# Side-chain substitutions in a minibinder for a ribonuclease P protein

The target was the ribonuclease P protein component from Spirochaetales.

Target sequence: MGTDLVRTGRFTREERIKRSADIQNLFKTGKRVGVSGAKMFVLPNNTDKNRIAFTLPRGYGNAVERNRSKRVSREAYRYFKAFLNTGYDMIFLVYPGNDSFRTRCAQFRYLCQKAGILSL

Starting minibinder sequence: MEKLLKKIKKLLKEILQDLKDDVSSDGEIDFMTNVHVIQEMIQNYVKENGLSKKEEKELWRRFNKLLKKVLVDVNKIAKIEDKIEDASV

Folding the sequences together gives this model.
């Protein structure tokens, strides 16, 4: 209970998808779920840990806007990560639109629910 | 079809330039994202224009040829990123 206020959503180095081949495979073969303004690709990874990549299409905005949007996506993930089933690689793709944290959380939660990885 | 392929060629050049301007693992992920977006454009075009199997196969062949040329340059950039990542470890 006390940890909910402090660091329940920490995004660690091991939660990063580092290899291009893993990203390509996720786009190619991953389960695809969509909502207004965002998509998620999900694939089992045969481990007990989740990995995620945050990405944006060309034309999303300038470098500052893009970096801010990726931070907002990362914070949404950190908020929800304790409620996700483990063992999945994920891509969270966000299109230009409403960049509020509230909207991003709603998008992320709904996509996780549609993908069947939300353990409520 | 020719108009779409011209647009795709321009987009591929633009996303390659974006990667050259931001040589990082994030840049590579975003490049692959944009390839995916272009593939969706092709899928939508096939559906909206009712392309035959032969026309669709030719469209994908021509797209893959364009992509292959761009990937040569992407591989060169990836080698540079590997060196930067190694130095930061």

Nothing was measured in the laboratory; all structures and effects on binding were computed predictions.

## 1. D18W and E40Y

The predicted takeaway for D18W with E40Y was that binding deteriorated sharply. In the starting design, Asp18 on binder helix 1 formed a salt bridge with target Arg58, and Glu40 on helix 2 formed another with target Lys39. The variant could not be placed reliably on the target. Neutral aromatic rings cannot form those bridges, which may explain the loss, although neither substitution was tested alone. The starting design remained the parent sequence.

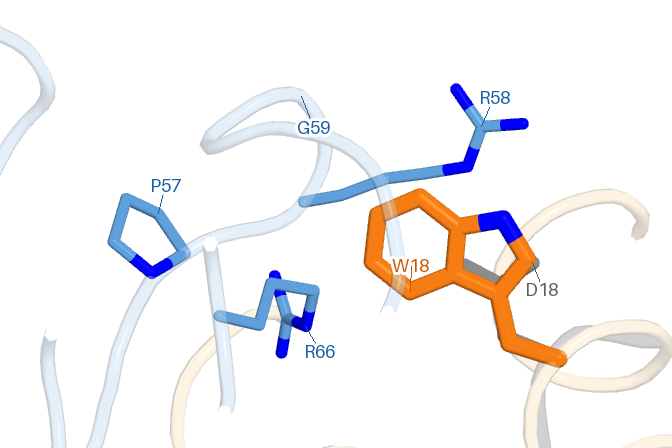
D18W, laid onto the earlier design's pose near target Pro57, Arg58 and Arg66, with the old side chain gray, the new one orange and target residues blue. In every panel, a dashed line is a polar contact in that particular model; some don't hold up in repeat predictions, and the text doesn't count them.

## 2. D30W and N34D

Under D30W and N34D, both on helix 2, the modelled interface became weaker. Binder Asp30 had hydrogen-bonded to target Thr55 and paired with Arg66 and Lys70; tryptophan instead lay against Leu56 and Lys70. Binder Asp34 kept the asparagine's hydrogen bond to the backbone of target Arg58 but lost its contact with Pro57. Either the added bulk or the relocated charge could have been responsible, and neither substitution was kept.

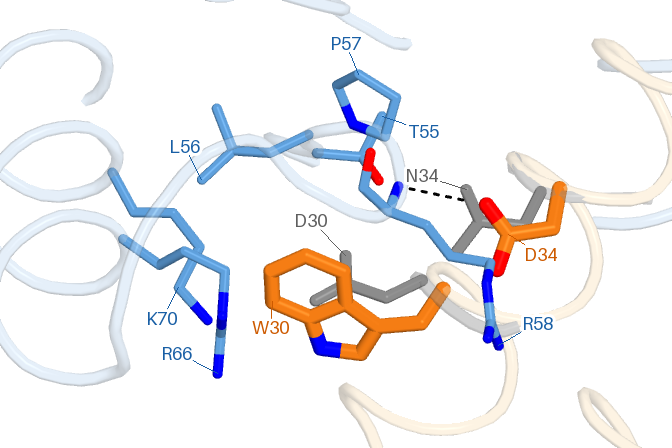
D30W and N34D beside target Thr55, Leu56, Pro57, Arg58, Arg66 and Lys70.

## 3. N34R

Modelling N34R suggested much poorer binding. Binder Asn34 had rested against a target loop at Pro57 and Arg58, hydrogen-bonding to the backbone of the latter. No dependable bound arrangement emerged with arginine. A long, positive side chain was probably ill suited to a close backbone contact beside another arginine. The parent sequence was retained.

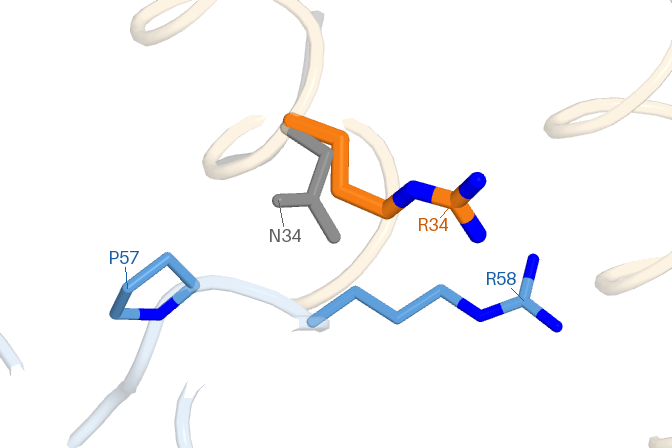
N34R beside target Pro57 and Arg58.

## 4. E28L, T33Y and E40W

For the variant carrying E28L, T33Y and E40W, predicted affinity fell relative to the parent sequence. On binder helix 2, Glu28 had only grazed target Ser20, whereas Thr33 had hydrogen-bonded to target Thr55 and fitted against it and Leu93. Binder Glu40 had supplied the bridge to target Lys39. The variant's placement was uncertain, so crowding by tyrosine and loss of the charge pair remained only possible explanations. The combination was set aside.

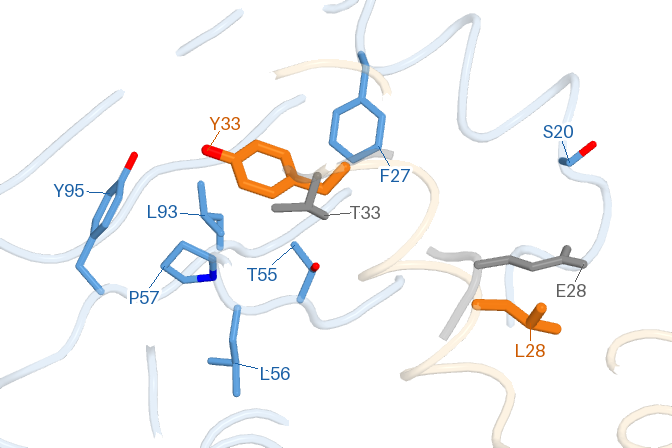
T33Y and E28L with target Ser20, Phe27, Thr55, Pro57 and Leu93.

## 5. I29M and T33Q

When I29M and T33Q were introduced, the computed verdict for binding was severe impairment. Ile29, on binder helix 2, had made nonpolar contacts with target Ile23 and Ala53, one helical turn from binder Thr33. Both substitutions replaced a compact, branched side chain with a longer, flexible one, perhaps spoiling a close fit against the target's strands. No trustworthy complex was obtained to check this, and the parent sequence stood.

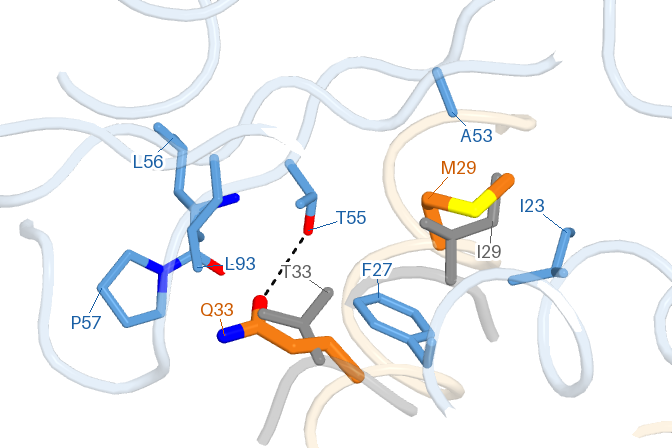
T33Q and I29M among target Ile23, Phe27, Ala53, Thr55 and Leu93.

## 6. D26S and S88L

The model indicated that D26S with S88L greatly strengthened the interface. Asp26, on binder helix 2, had scarcely reached target Lys70, whereas serine formed a hydrogen bond with it. Position 88, on binder helix 3, had no consistent target contact before or after. The contacts thus pointed toward position 26, where a neutral polar group may have fitted better than a poorly paired carboxylate, but the trial did not separate the two changes. This variant became the parent sequence.

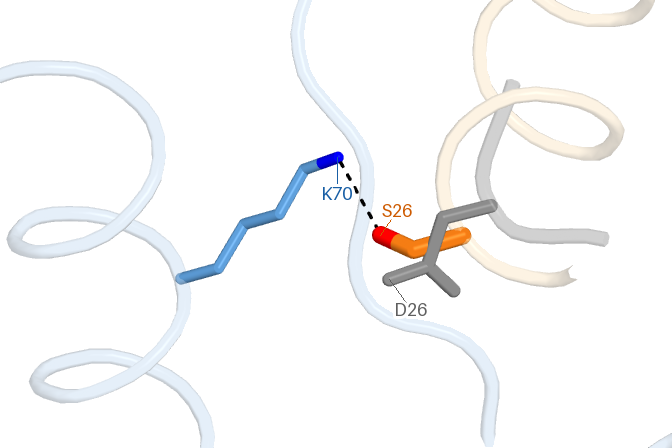
D26S beside target Lys70.

## 7. D18H and I29V

For D18H with I29V, the upshot was that predicted binding deteriorated. Histidine gave up the salt bridge from binder Asp18 to target Arg58 and only brushed that residue. Valine, one carbon smaller than isoleucine, lost the packing against target Ile23 and made marginal contact with Ala53 and Thr55. Gains elsewhere, including contact between binder Leu11 and target Arg58, apparently did not compensate. Neither substitution was carried forward.

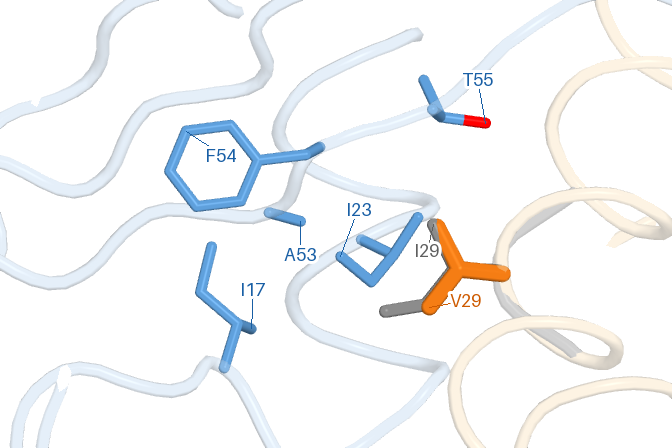
I29V among target Ile17, Ile23, Ala53, Phe54 and Thr55.

## 8. E28L

Under E28L alone, the predicted interface became stronger. Binder Glu28 had lacked a stable partner in the parent sequence, while leucine settled against Ser20 and Ile23 on a target helix. The binder shifted, bringing its Ile29 and Met32 onto target Phe27 and its Ser25 against target Lys18. In exchange, binder Ser26 lost its bond to target Lys70, and binder Met32 left target Ser20 and Ile23.

Better coverage of this largely nonpolar patch was the likely benefit. The result also suggested that the loss in trial 4 had come from T33Y, E40W or both. E28L joined the parent sequence.

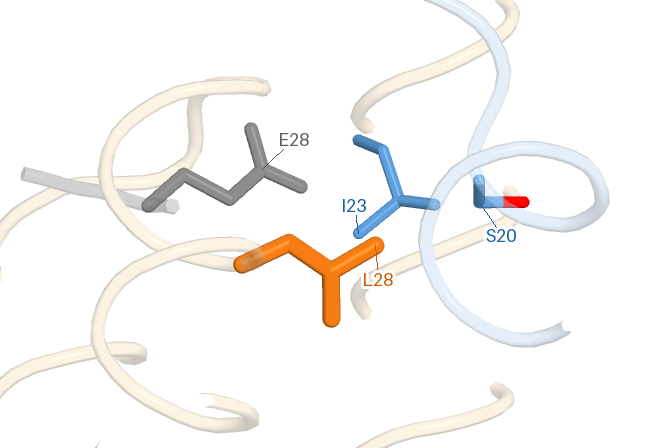
E28L beside target Ser20 and Ile23.

## 9. N34W

Evaluation of N34W predicted poorer binding. Tryptophan lay against target Pro57 and Arg58 and bonded to the backbone of Leu56, but the asparagine's bond to the Arg58 backbone disappeared. Other contacts went too, including that of binder Glu14 against target Arg58. Together with the aspartate and arginine variants, this suggested that the site preferred a small, neutral amide. Binder Asn34 was kept.

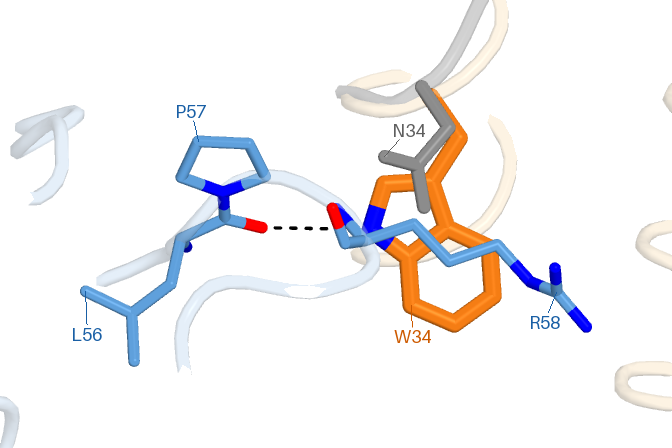
N34W beside target Leu56, Pro57 and Arg58.

## 10. D30H and L88Y

For the D30H and L88Y variant, computed affinity stayed about level with the parent sequence. Binder His30 only skimmed target Thr55 and Leu56, without the aspartate's hydrogen bond to Thr55 or bridge to Lys70. Binder Leu88, which by now rested on target Arg13, gave way to a tyrosine with no lasting contact. The contacts did not explain why these losses cost so little, but Asp30 appeared less essential than it looked. The parent sequence was unchanged.

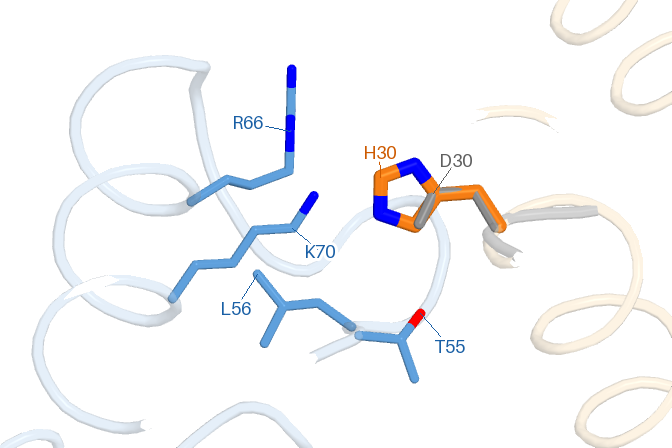
D30H near target Thr55, Leu56, Arg66 and Lys70.

## 11. I15Y

With I15Y introduced on helix 1, the predicted verdict for binding was essentially no change. Tyrosine made fuller contact with target Arg58 than isoleucine had. However, binder Glu14 lost its packing against that arginine, binder Ile29 left target Ala53, and binder Asp30 lost its bond to target Thr55. The gain and the losses may have cancelled, and the substitution was not adopted.

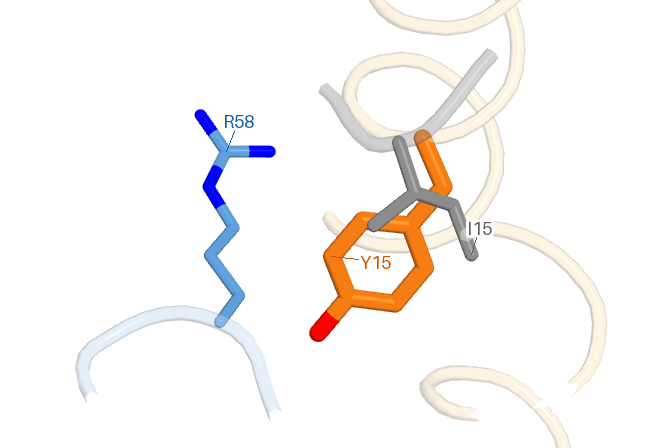
I15Y beside target Arg58.

## 12. S25M, E81D and D82Y

According to the model, S25M, E81D and D82Y together weakened the interface. On binder helix 2, Met25 spread over target Lys18, Arg19 and Ser20 but lacked the serine's hydrogen bond to Arg16. On binder helix 3, Asp81 lost an already faint contact, and Tyr82 leaned on target Gln24 in place of the aspartate's hydrogen bonds with Arg19 and Ser20. Binder Leu28 also left its patch. The new packing seemed a poor trade for these interactions, and the variant was dropped.

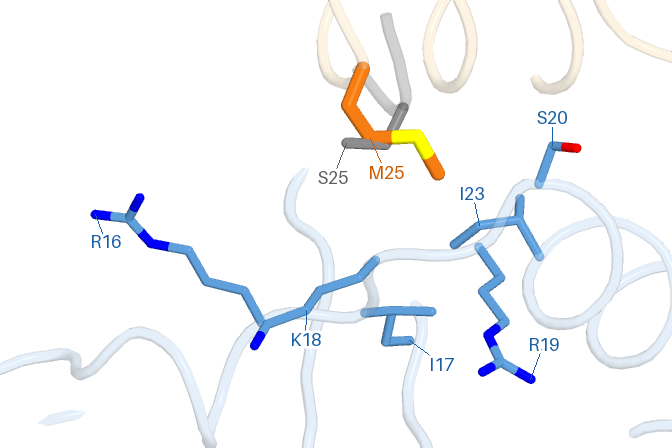
S25M near target Arg16, Lys18, Arg19 and Ser20.

## 13. M32G and L88V

The conclusion for M32G with L88V was that modelled binding held roughly steady. Glycine removed the helix 2 side chain that had covered target Gln24 and Phe27, and valine did not maintain the leucine's contact with target Arg13. Glycine also tends to destabilize helices, so neither chemistry nor contacts accounted for the tolerance. Both positions seemed to contribute little, but the parent sequence was left as it was.

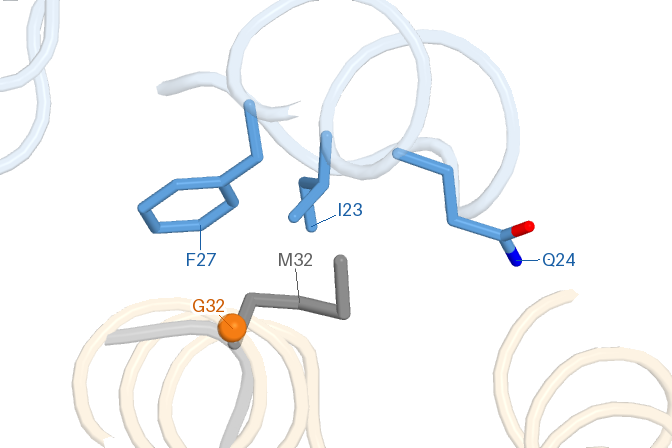
M32G near target Ile23, Gln24 and Phe27.

## 14. T33M and N75Q

Under T33M and N75Q, the computed interface became far weaker. Methionine lacks the hydroxyl that suited binder Thr33 to its partner, target Thr55, while Asn75 on binder helix 3 had made only glancing contact with target Gln24. As with tyrosine and glutamine at position 33, the binder found no well-defined placement. That recurrence suggested a tight size limit there, although position 33 was never changed alone. Both substitutions were discarded.

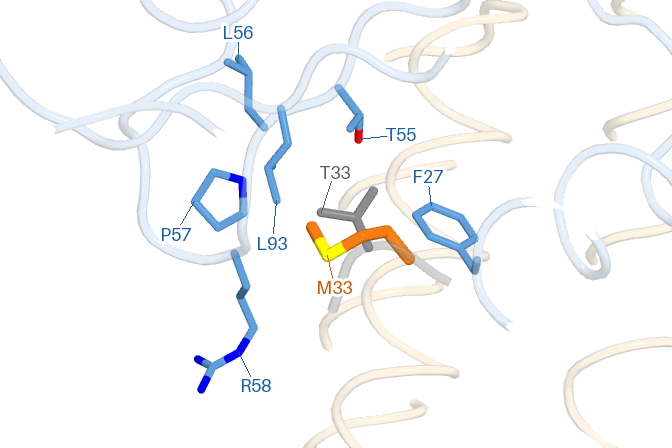
T33M among target Phe27, Thr55, Pro57 and Leu93.

## 15. D30W, E40Y and L88Q

Calculations on D30W, E40Y and L88Q suggested poorer binding. Binder Trp30 lay against target Arg58 instead of bonding to Thr55 and Lys70, and binder Asp18 lost its bridge to that arginine. Binder Tyr40 held none of the glutamate's contacts with target Lys39 and Tyr95, although binder Gln88 hydrogen-bonded to target Arg13. Since histidine had been tolerated at position 30, tryptophan's bulk or the loss of Glu40 seemed likelier causes than the loss of Asp30 itself. The parent sequence was retained.

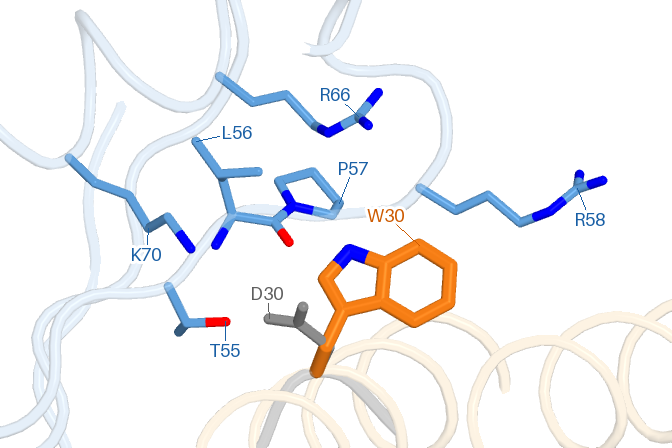
D30W near target Thr55, Arg58, Arg66 and Lys70.

## 16. H36R, E40W and D86N

For the H36R, E40W and D86N variant, expected affinity fell far below that of the parent sequence. His36, on binder helix 2, had hydrogen-bonded to target Lys39 and rested on Phe41; arginine met Phe27 instead. Binder Trp40 reached target Phe41 but gave up Lys39 and Tyr95, while D86N removed a bridge from helix 3 to target Arg19. The binder shifted and lost its Leu28 contacts. All three changes made it more positive, plausibly a liability against this basic surface, and none was kept.

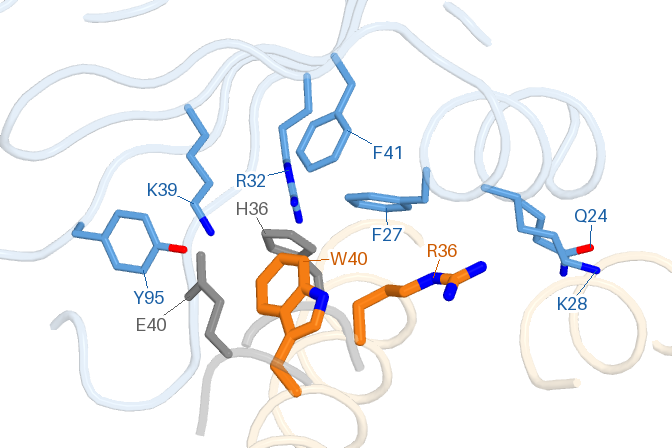
H36R and E40W among target Phe27, Arg32, Lys39, Phe41 and Tyr95.

## 17. I29E, E40Q and A78G

Once I29E, E40Q and A78G were introduced, the modelled verdict for binding was major impairment. Binder Ile29 had nestled among target Ile23, Phe27, Ala53 and Thr55; glutamate kept only Ile23 and paired with Arg16 as the binder moved. Binder Gln40 lost the links to target Lys39 and Tyr95, and A78G removed slight contacts from helix 3. A charge in a largely nonpolar site and a missing charge opposite Lys39 could both have contributed. The parent sequence stood.

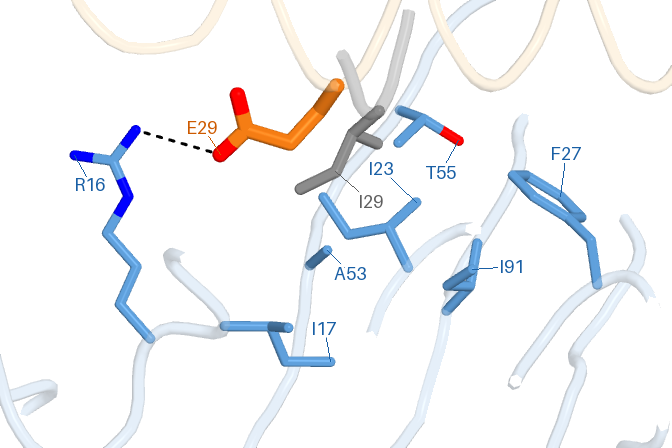
I29E among target Arg16, Ile23, Phe27, Ala53, Thr55 and Ile91.

## 18. S26Q, E81I and V89Q

The model predicted that S26Q, E81I and V89Q strengthened the interface. Binder Ser26 had been only loosely in touch with target Lys70, whereas the longer glutamine hydrogen-bonded to the backbone of Phe54 on a target strand. Binder Ile81 merely grazed target Lys18, as the binder's terminal Gln89 did target Arg13 and Arg19. Binder Ser25 gained a bond to the backbone of target Lys18, while binder His36 lost its packing against target Lys39. The new backbone bonds offered a plausible explanation, though no substitution was isolated. All three were carried forward.

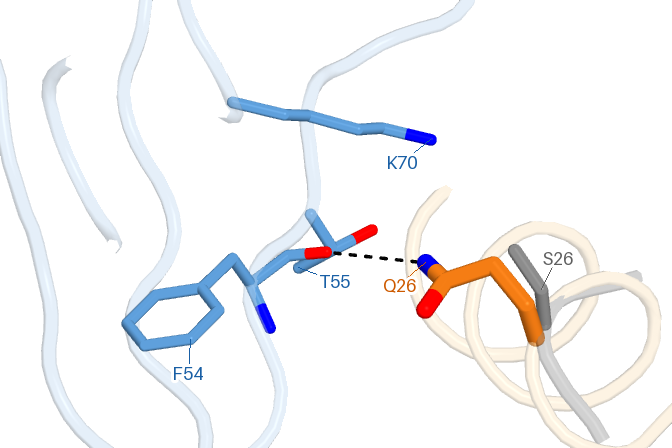
S26Q beside target Phe54, Thr55 and Lys70.

## The best design and what the predictions favored

The variant from trial 18 ranked highest, with predicted binding far better than that of the starting design. It differed from the start by D26Q, E28L, E81I, S88L and V89Q.

Final sequence: MEKLLKKIKKLLKEILQDLKDDVSSQGLIDFMTNVHVIQEMIQNYVKENGLSKKEEKELWRRFNKLLKKVLVDVNKIAKIIDKIEDALQ

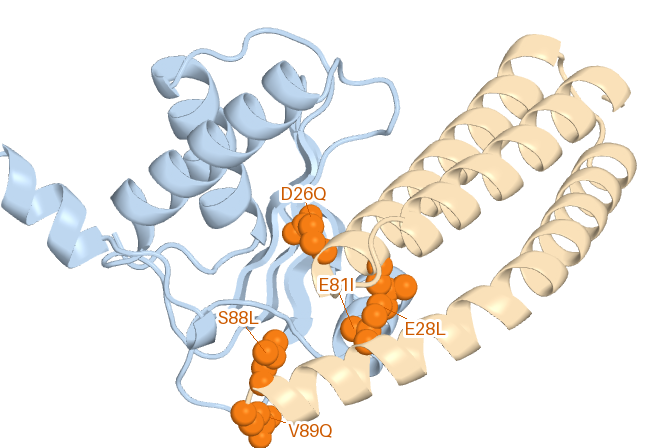
The whole final complex, with the target pale blue, the binder pale orange and the side chains that differ from the start shown as orange spheres.

The predictions favored an interface carried by binder helix 2, with a nonpolar center. Leucine at position 28 covered target Ser20 and Ile23, and was the only substitution to give a gain when tested alone. Isoleucine at position 29 fitted among target Ile23, Phe27, Ala53, Thr55 and Ile91. Around them, neutral polar side chains of suitable length were preferred: binder Gln26 for the backbone of target Phe54, binder Thr33 for target Thr55, and binder Asn34 for the backbone of target Arg58.

At the edges, the favored design met basic residues with acidic ones. Binder Glu14 and Asp18 paired with target Arg58, binder Glu40 with target Lys39, and binder Asp86 with target Arg19, while binder His36 and Asp82 added hydrogen bonds. Support for these roles came from modelled contacts and combined substitutions, so their individual worth remained uncertain. Binder positions 15, 32 and 88 tolerated change, and position 30 accepted histidine, although both variants with tryptophan there fared worse.

The predictions argued against enlarging binder Thr33, replacing Asn34 with a charged or bulky residue, shortening or charging Ile29, and trading the carboxylates at positions 18 and 40 for aromatic or neutral groups. They favored aliphatic side chains over the target's nonpolar patch, hydrogen-bonding groups sized to reach its exposed backbone, and acidic partners for the lysines and arginines around the rim.